# An antibody against programmed cell death protein 5

A binder for this site on programmed cell death protein 5 has to satisfy mixed chemistry. Greasy methionines and isoleucines lie among the charged and polar side chains of its helices, next to a glycine-rich loop that offers mostly backbone.

The target sequence: MADDELEAIRAKRMAELQQQMGGGEASQHREQQEEMKRRESEMKNQMLSQILDQQARARLNSIALVKPEKAKMVEGMLIQMASKGQLGGKIGDAQLVSMV

The starting antibody variable domains: VH: QVQLTESGPGLVAPSQSLSITCTVSGFSRTSQNVHWVRQPPGKGLEWLVVIWANGIIMYNSALKSRLSISKDNSKSQVFLKMNSLQTDDTAMYYCARGEAMEYWGQGTTLTVSS VL: DIELTQSPATLSVTPGDSVSLSCRASQSVSRNFHWYQQKSHESPRLLIKYISKLESGIPSRFSGSGSGTDFTLSINSVETEDFGMYFCQQEYYGVATFGGGTKLEIK

This is the structural model for those sequences.
Amino acid sequence: MADDELEAIRAKRMAELQQQMGGGEASQHREQQEEMKRRESEMKNQMLSQILDQQARARLNSIALVKPEKAKMVEGMLIQMASKGQLGGKIGDAQLVSMV
Amino acid sequence: QVQLTESGPGLVAPSQSLSITCTVSGFSRTSQNVHWVRQPPGKGLEWLVVIWANGIIMYNSALKSRLSISKDNSKSQVFLKMNSLQTDDTAMYYCARGEAMEYWGQGTTLTVSS
Amino acid sequence: DIELTQSPATLSVTPGDSVSLSCRASQSVSRNFHWYQQKSHESPRLLIKYISKLESGIPSRFSGSGSGTDFTLSINSVETEDFGMYFCQQEYYGVATFGGGTKLEIK
């Protein structure tokens, strides 16, 4: 019942957006870029939560608020190391600090 | 030489669960990542899930709520479970190994029918 | 998720022709972009990995190119064993998608 109502709302919303998008190409492009960034962030976060323990994850999030370029570099390095099988287990807070 | 062999139930009723096994043998320098990929009859390939050697798992987002994957390194086996099967889950199910899926099994057919 | 659109859906050629198969992504993809061949009643086989790297054992008449959103698999002088399905595939943060495929068939 609630899922059916949500589906109907979503379908109506999509129809309204399709009609509006016919006249707003610049707005459509911006919305597509924002959705793309959200999906990338979701995938990255899902992967990082498997690489870092809870405390290390929280520290990296805090670093991202103050030094976003440093956080991005560390995230990339962790993912690359994980993809190559160079991590023996989850990274803890102390190990993360030594990398920063 | 690397070989992958899928094994599964063949025929399953709707709403039941699928359990299929990928058995990996042979030496390779490629990564130990194992993917599951399915192909409905007459249709294209649909990626389902990967499990990395270190245990990292990433799912097809549309199917994530119905999928789980695990492995038993002592037996060189990877297990796929899919819940709430429907007739459109009928497909050939492949396991594949490597970062670029360099090695593929022969596949196992799943038919979901009442 | 990133969508991959392959064109044409079917390509009819005579052996000896040279052909190009197109794969377009809905957004820029990483260099983790690969091409697979699937002959009737067989498992897929990797042809090209990382856009342009020919997999061991694959004939040199196959090549890959592209960047950003547009990628091409080229077959120079198609041979009879080349007929079948061709799929592109991308991976981003461990999540993969396949294109819908191009069927290469004899004219």

Numbering runs sequentially along each chain rather than following an antibody scheme. Antibody residues are marked heavy or light, and all others belong to the target. Every structure and every effect on binding described here is computed, not measured. Each mutant is built from and compared with the reference, the best design so far, which at first is the starting antibody.

## Light CDR3 and heavy CDR2

The first mutant has phenylalanine in place of light Tyr93, which rests against Glu40, Met43, Lys44 and Ile79, and arginine in place of light Gly94, which grazes Met47. Once these are introduced, the antibody becomes a far weaker predicted binder. No reliable bound arrangement emerges, so the missing hydroxyl and the bulky new charge both remain suspects.

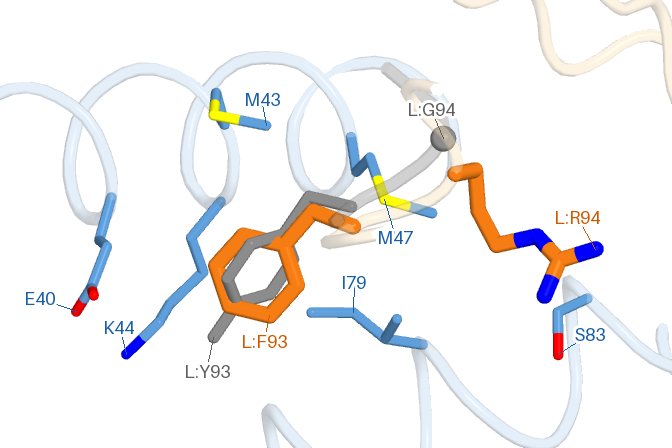
Phenylalanine at light 93 and arginine at light 94 near Glu40, Met43 and Met47, with old side chains gray, new ones orange and target residues blue. These views use one predicted model apiece and draw its polar contacts as dashes; some don't hold up in repeat predictions, and the text doesn't count them.

Next, aspartate stands in place of heavy Asn54, which hydrogen-bonds to the Ala82 backbone, and asparagine in place of light Tyr92, which packs against and hydrogen-bonds to Glu40. From what the model says, the pair likely diminishes binding greatly. The complex cannot be placed with confidence. Aspartate lacks asparagine's amide donor, and its charge may sit poorly beside a backbone carbonyl.

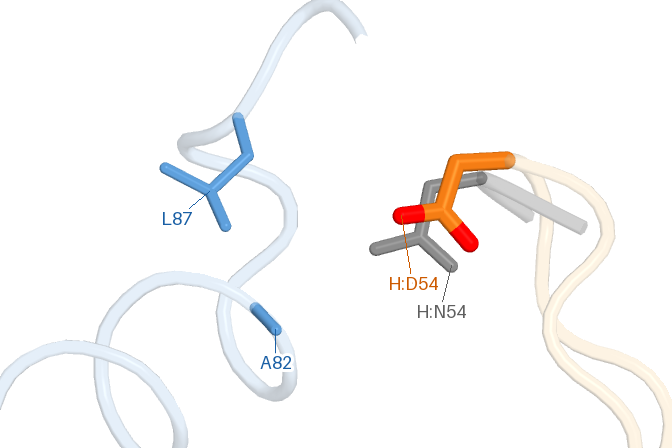
Aspartate at heavy 54 near Ala82 and Leu87, overlaid on the reference pose.

Tyrosine in place of heavy Asn54, the partner of Ala82, comes with leucine in place of heavy Ile56, which touches Gln50 and Ile51. These substitutions are expected to weaken binding. The tyrosine lies along Ala82 and Leu87 to Gly89, bonding to the Gly89 and Lys90 backbone, while the leucine trades Ile51 for Met47. The pose shifts and heavy Trp52 leaves Ala82, suggesting that the new contacts cost some of the original fit.

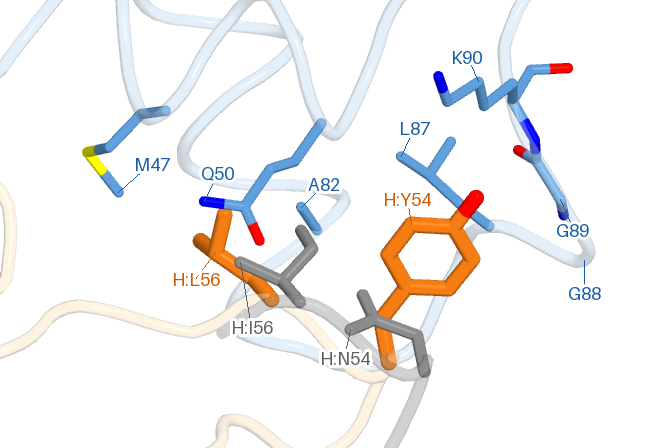
Tyrosine at heavy 54 and leucine at heavy 56, with Met47, Gln50, Ala82 and Leu87 to Lys90.

## The Glu40 edge and the Met47 patch

Another mutant takes tyrosine in place of heavy Ser31, which has no stable contact, and histidine in place of light Tyr92, which meets Glu40. Predicted affinity improves, and this becomes the reference. The tyrosine reaches Gly85, where absence of a side chain leaves room for a flat ring. Histidine keeps both the packing and the hydrogen bond at Glu40. Either could supply the gain.

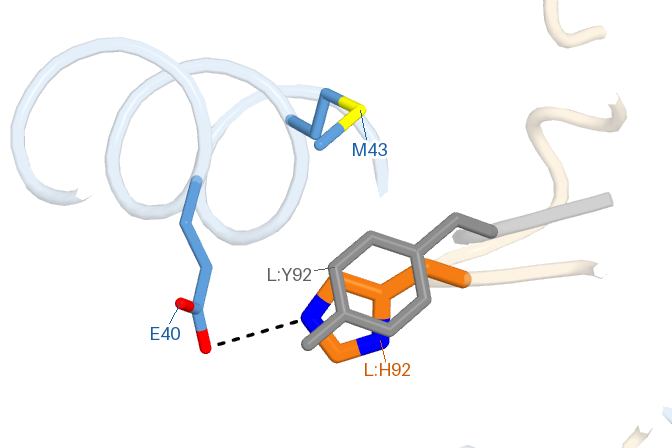
Histidine at light 92 beside Glu40 and Met43.

Heavy Ile56 now touches Met47, Gln50 and Ile51, and light Tyr93 still spans Glu40, Met43, Lys44 and Ile79. With glutamate in place of the first and phenylalanine in place of the second, the antibody becomes a much weaker binder in the prediction. No trustworthy pose results. A carboxylate probably suits the greasy patch badly, though the phenylalanine has now appeared in two such mutants.

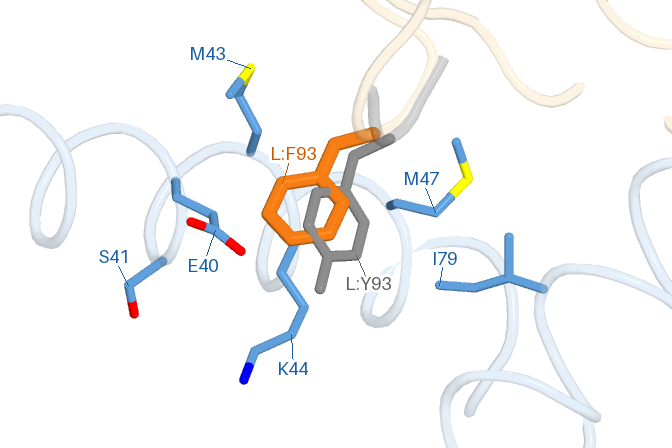
Phenylalanine at light 93 among Glu40, Met43, Lys44 and Ile79, overlaid on the reference pose.

Tryptophan in place of light Asn32, which has no lasting contact, accompanies asparagine in place of light His92, the partner of Glu40. According to the model, this likely diminishes binding. The tryptophan finds no steady partner, and the smaller asparagine keeps the hydrogen bond but gives up the packing, perhaps with nothing to compensate.

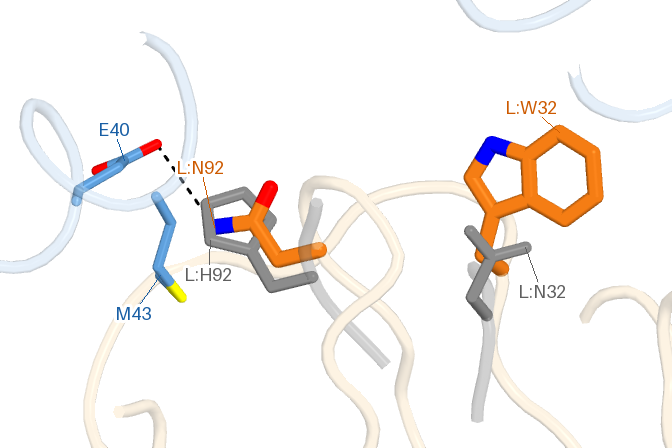
Asparagine at light 92 and tryptophan at light 32, with Glu40 and Met43.

Methionine goes in place of heavy Trp52, which covers Met47, Ala82 and Ser83, and phenylalanine in place of heavy Ile56, on Met47, Gln50 and Ile51. The pair is expected to weaken binding sharply. Methionine misses Ser83, phenylalanine exchanges Met47 for Ala82, and heavy Asn54 loses its bond to Ala82. Heavy Asn33 gains a bond to the Ser83 backbone and heavy Glu99 meets Lys84, but the ring may crowd the patch too much for these to help.

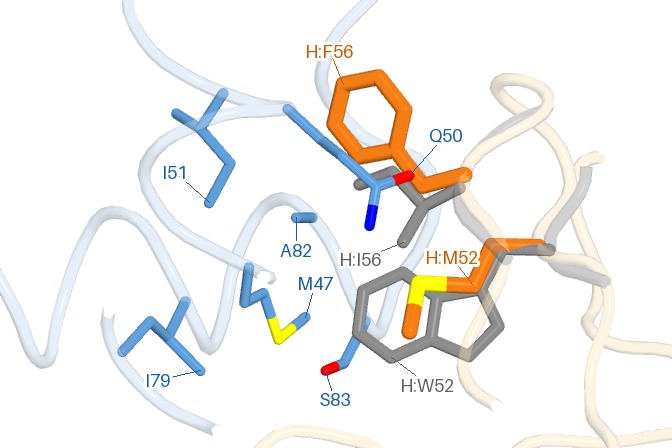
Phenylalanine at heavy 56 and methionine at heavy 52, with Met47, Gln50, Ile51, Ala82 and Ser83.

The next mutant has methionine in place of heavy Ile57, whose backbone bonds to Gln50, and asparagine in place of light His92, against Glu40. Predicted affinity is maintained, and the reference stands. Both hydrogen bonds survive, as is reasonable when one uses the main chain and the other gets a new donor. The lost packing on Glu40 seems affordable here.

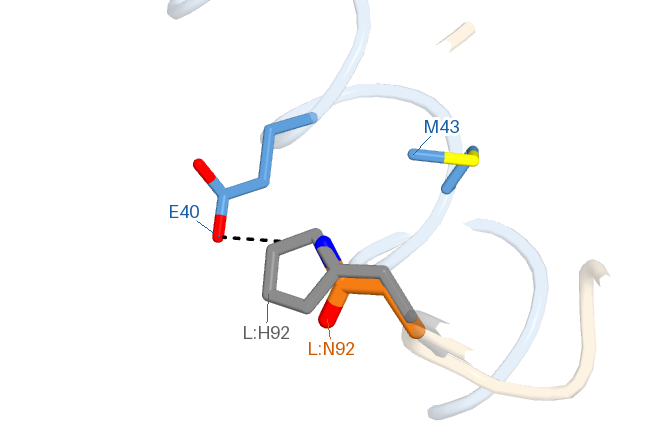
Asparagine at light 92 with Glu40 and Met43.

## Heavy CDR1 and Gly85

Tryptophan in place of heavy Tyr31, which lies on Gly85, is paired with leucine in place of light Val95, which touches Met43. Once they are introduced, the modelled antibody binds far more weakly. Tryptophan makes no stable contact. Leucine stays on Met43, but heavy Met58 loses its own contact there, so the longer side chain may displace a neighbor.

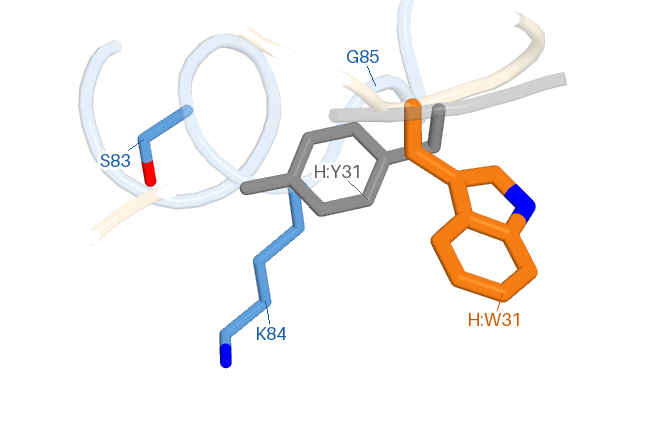
Tryptophan at heavy 31 near Ser83, Lys84 and Gly85.

Valine in place of heavy Tyr31, on Gly85, joins leucine in place of heavy Ile57, bonded to Gln50. The model suggests that these likely have no effect on binding, so neither is kept. Valine falls short of the target, while leucine preserves the backbone bond. The Gly85 contact apparently contributes little.

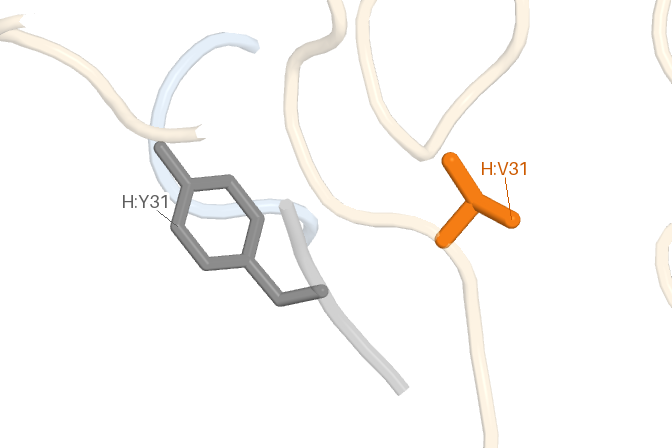
Valine at heavy 31, with the reference overlaid on the mutant's pose and no target residue near enough to draw.

Methionine in place of heavy Tyr31, on Gly85, and valine in place of heavy Asn54, bonded to Ala82, are together expected to leave binding as is. The reference is unchanged. Methionine has no steady contact, but valine nestles against Ala82 and Gly85, so modest packing may stand in for the hydrogen bond.

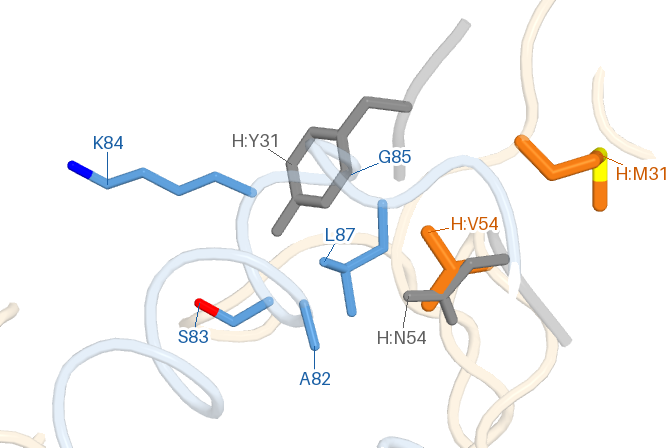
Valine at heavy 54 and methionine at heavy 31, with Ala82, Gly85 and Leu87.

A further mutant carries phenylalanine in place of heavy Tyr31, on Gly85, and leucine in place of light Gly94, which only brushes Met47. Computed affinity worsens. Phenylalanine loses Gly85, while leucine reaches Met47 and Ser83. Light Tyr93 gains Met47 and light Gln27 bonds to Glu40, but heavy Trp52 loses Met47 and Ala82, and heavy Asn54 loses its bond. The leucine probably competes for space that the heavy chain uses better.

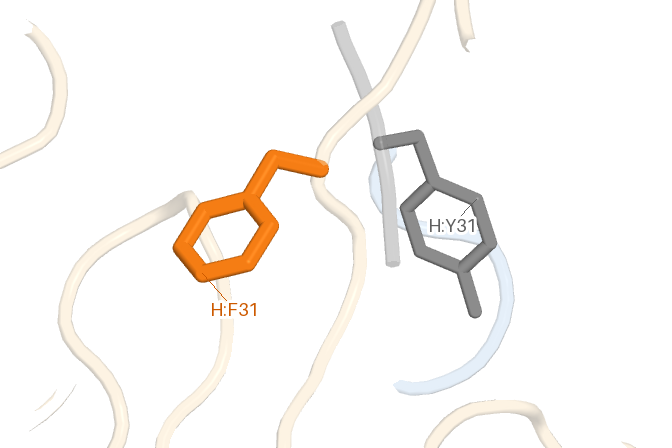
Phenylalanine at heavy 31, with the reference overlaid on the mutant's pose and no target residue within drawing range.

## From Ala82 into the glycine-rich loop

Heavy Trp52 covers Met47, Ala82 and Ser83, and heavy Asn54 bonds to Ala82. With methionine in place of the tryptophan and alanine in place of the asparagine, the antibody becomes a tighter predicted binder and the new reference. Methionine keeps all three contacts, and alanine tucks against Leu87 and Gly89. Heavy Ile56 loses Met47, but heavy Asn33 bonds to the Ser83 backbone and heavy Glu99 packs against Lys84. The two smaller side chains may together allow a closer approach.

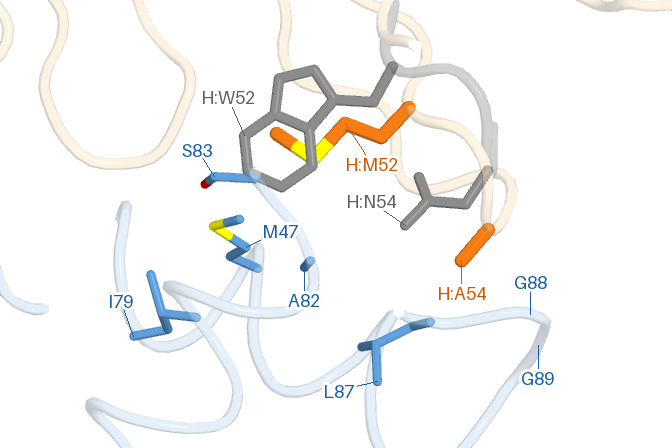
Methionine at heavy 52 and alanine at heavy 54, with Met47, Ala82, Ser83, Leu87 and Gly89.

Phenylalanine goes in place of heavy Tyr31, now skimming Lys84 and Gly85, and arginine in place of light Tyr50, which skims Lys84. By the model's account, this likely leaves binding unaffected, and the reference stays. Phenylalanine sits much as tyrosine does, and arginine finds no stable partner. Heavy Glu99 loses a salt bridge to Lys84, and the contacts do not explain why that costs so little.

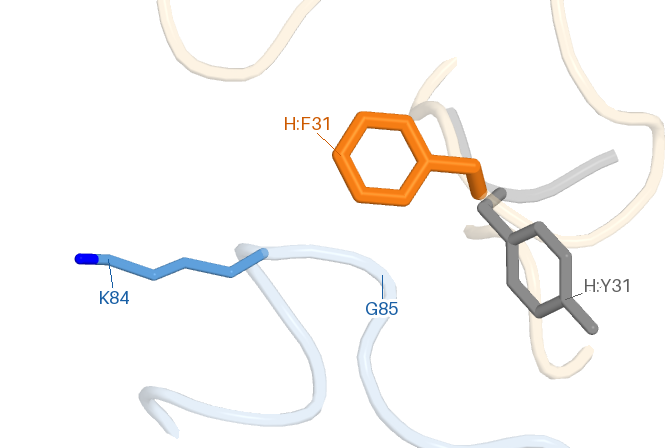
Phenylalanine at heavy 31 beside Lys84 and Gly85.

Histidine in place of heavy Asn33, bonded to the Ser83 backbone, and tryptophan in place of heavy Ala54, on Leu87 and Gly89, are expected to weaken binding severely. Histidine keeps the bond and adds packing, while tryptophan spreads over Leu87 to Gly89 and bonds to the Leu87 backbone. However, heavy Met52 leaves Ala82, and light Arg31 nears the similarly charged Lys84. As with tyrosine at heavy 54, bulk may pry heavy 52 from its seat.

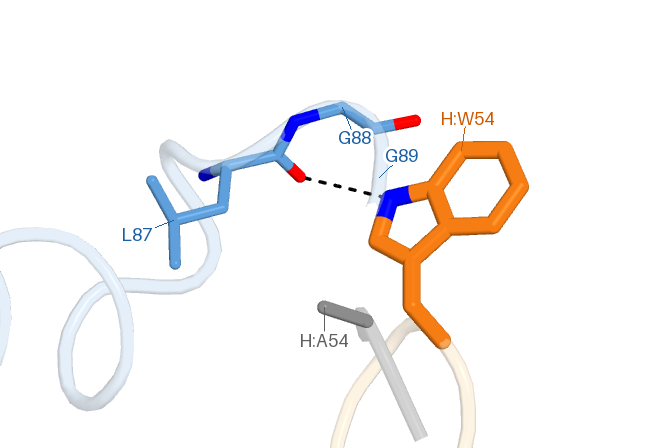
Tryptophan at heavy 54 against Leu87, Gly88 and Gly89.

Two starting residues then return: tryptophan in place of heavy Met52, on Met47, Ala82 and Ser83, and tyrosine in place of light His92, on Glu40. Predicted affinity falls. Both keep the same partners, yet heavy Asn33 loses Ser83, heavy Ala54 loses Leu87, and heavy Glu99 no longer packs on Lys84. This supports the idea that tryptophan holds its neighbors away, though the tyrosine may contribute.

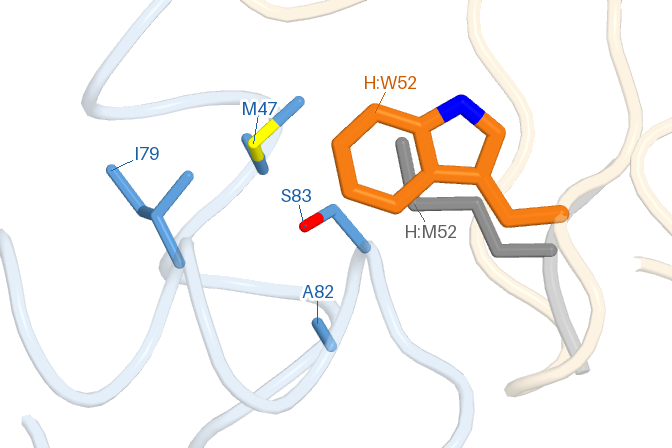
Tryptophan at heavy 52 with Met47, Ile79, Ala82 and Ser83.

## Lys84 and the helical face

Valine in place of heavy Ile56, on Gln50 and Ile51, comes with tryptophan in place of light Asn32, which lacks a steady partner. Once these are introduced, the antibody is computed to bind more tightly and becomes the reference. Valine keeps both contacts and adds Met47. Tryptophan, idle in its earlier setting, now lies on Ser83 and Lys84, perhaps because the heavy-chain substitutions bring them within reach. Heavy Asn33 adds a bond to the Ala82 backbone, and light Arg31 bonds to Gln80 despite sitting near the positive Lys84.

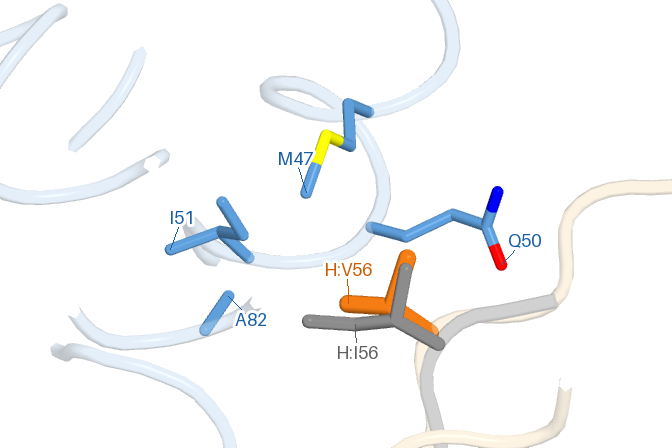
Valine at heavy 56 with Met47, Gln50, Ile51 and Ala82.

Aspartate goes in place of heavy Glu99, which packs and forms a salt bridge with Lys84, and glutamate in place of light Tyr93, which bonds to Glu40 and touches Met43, Lys44 and Ile79. From what the model says, these likely diminish binding drastically. No dependable complex is found. Aspartate may be too short, while glutamate removes a broad ring and probably repels Glu40.

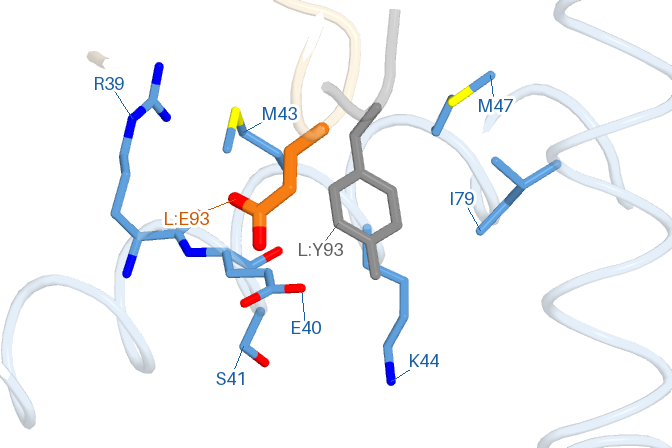
Glutamate at light 93 among Glu40, Met43, Lys44 and Ile79, overlaid on the reference pose.

## The whole interface

The best design overall carries heavy Tyr31, Met52, Ala54 and Val56 with light Trp32 and His92. It has a confidently modelled interface and is predicted to bind far better than the starting antibody.

Its sequence: VH: QVQLTESGPGLVAPSQSLSITCTVSGFSRTYQNVHWVRQPPGKGLEWLVVIMAAGVIMYNSALKSRLSISKDNSKSQVFLKMNSLQTDDTAMYYCARGEAMEYWGQGTTLTVSS VL: DIELTQSPATLSVTPGDSVSLSCRASQSVSRWFHWYQQKSHESPRLLIKYISKLESGIPSRFSGSGSGTDFTLSINSVETEDFGMYFCQQEHYGVATFGGGTKLEIK

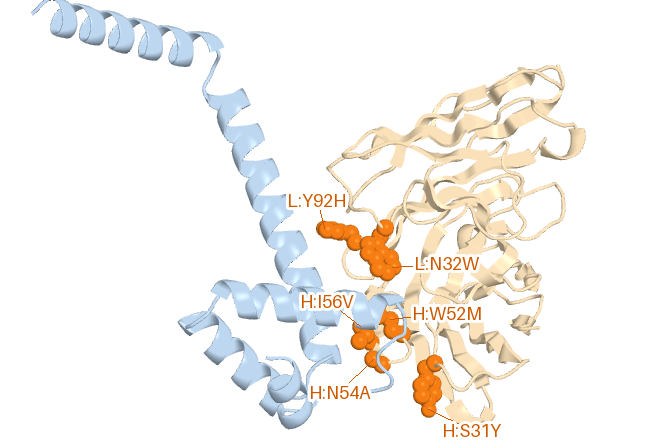
The final complex, with the target pale blue, the antibody pale orange and side chains that differ from the start as orange spheres.

Because the substitutions come in pairs, preferences at single positions are inferences. The predictions favor compact or flexible nonpolar side chains in heavy CDR2: methionine at heavy 52 over Met47, Ala82 and Ser83, alanine at heavy 54 against Leu87 and Gly89, and valine at heavy 56 on Met47, Gln50 and Ile51. This fit leaves heavy Asn33 bonded to the Ala82 and Ser83 backbone, with heavy Glu99 and light Trp32 flanking Lys84.

On the helical face, they favor keeping light Tyr93 across Glu40, Met43, Lys44 and Ile79, with light Val95 and heavy Met58 sharing Met43. Heavy 31 accepts several side chains, as does heavy 57, which bonds through its backbone. Light 92 appears to suit histidine, although its Glu40 contact is not a steady feature of the final model.

The predictions argue against large rings or negative charges at heavy 54 and 56, replacing light Tyr93, and enlarging light Gly94 or Val95. On this target, added contacts seem to help only when the neighboring residues can stay seated.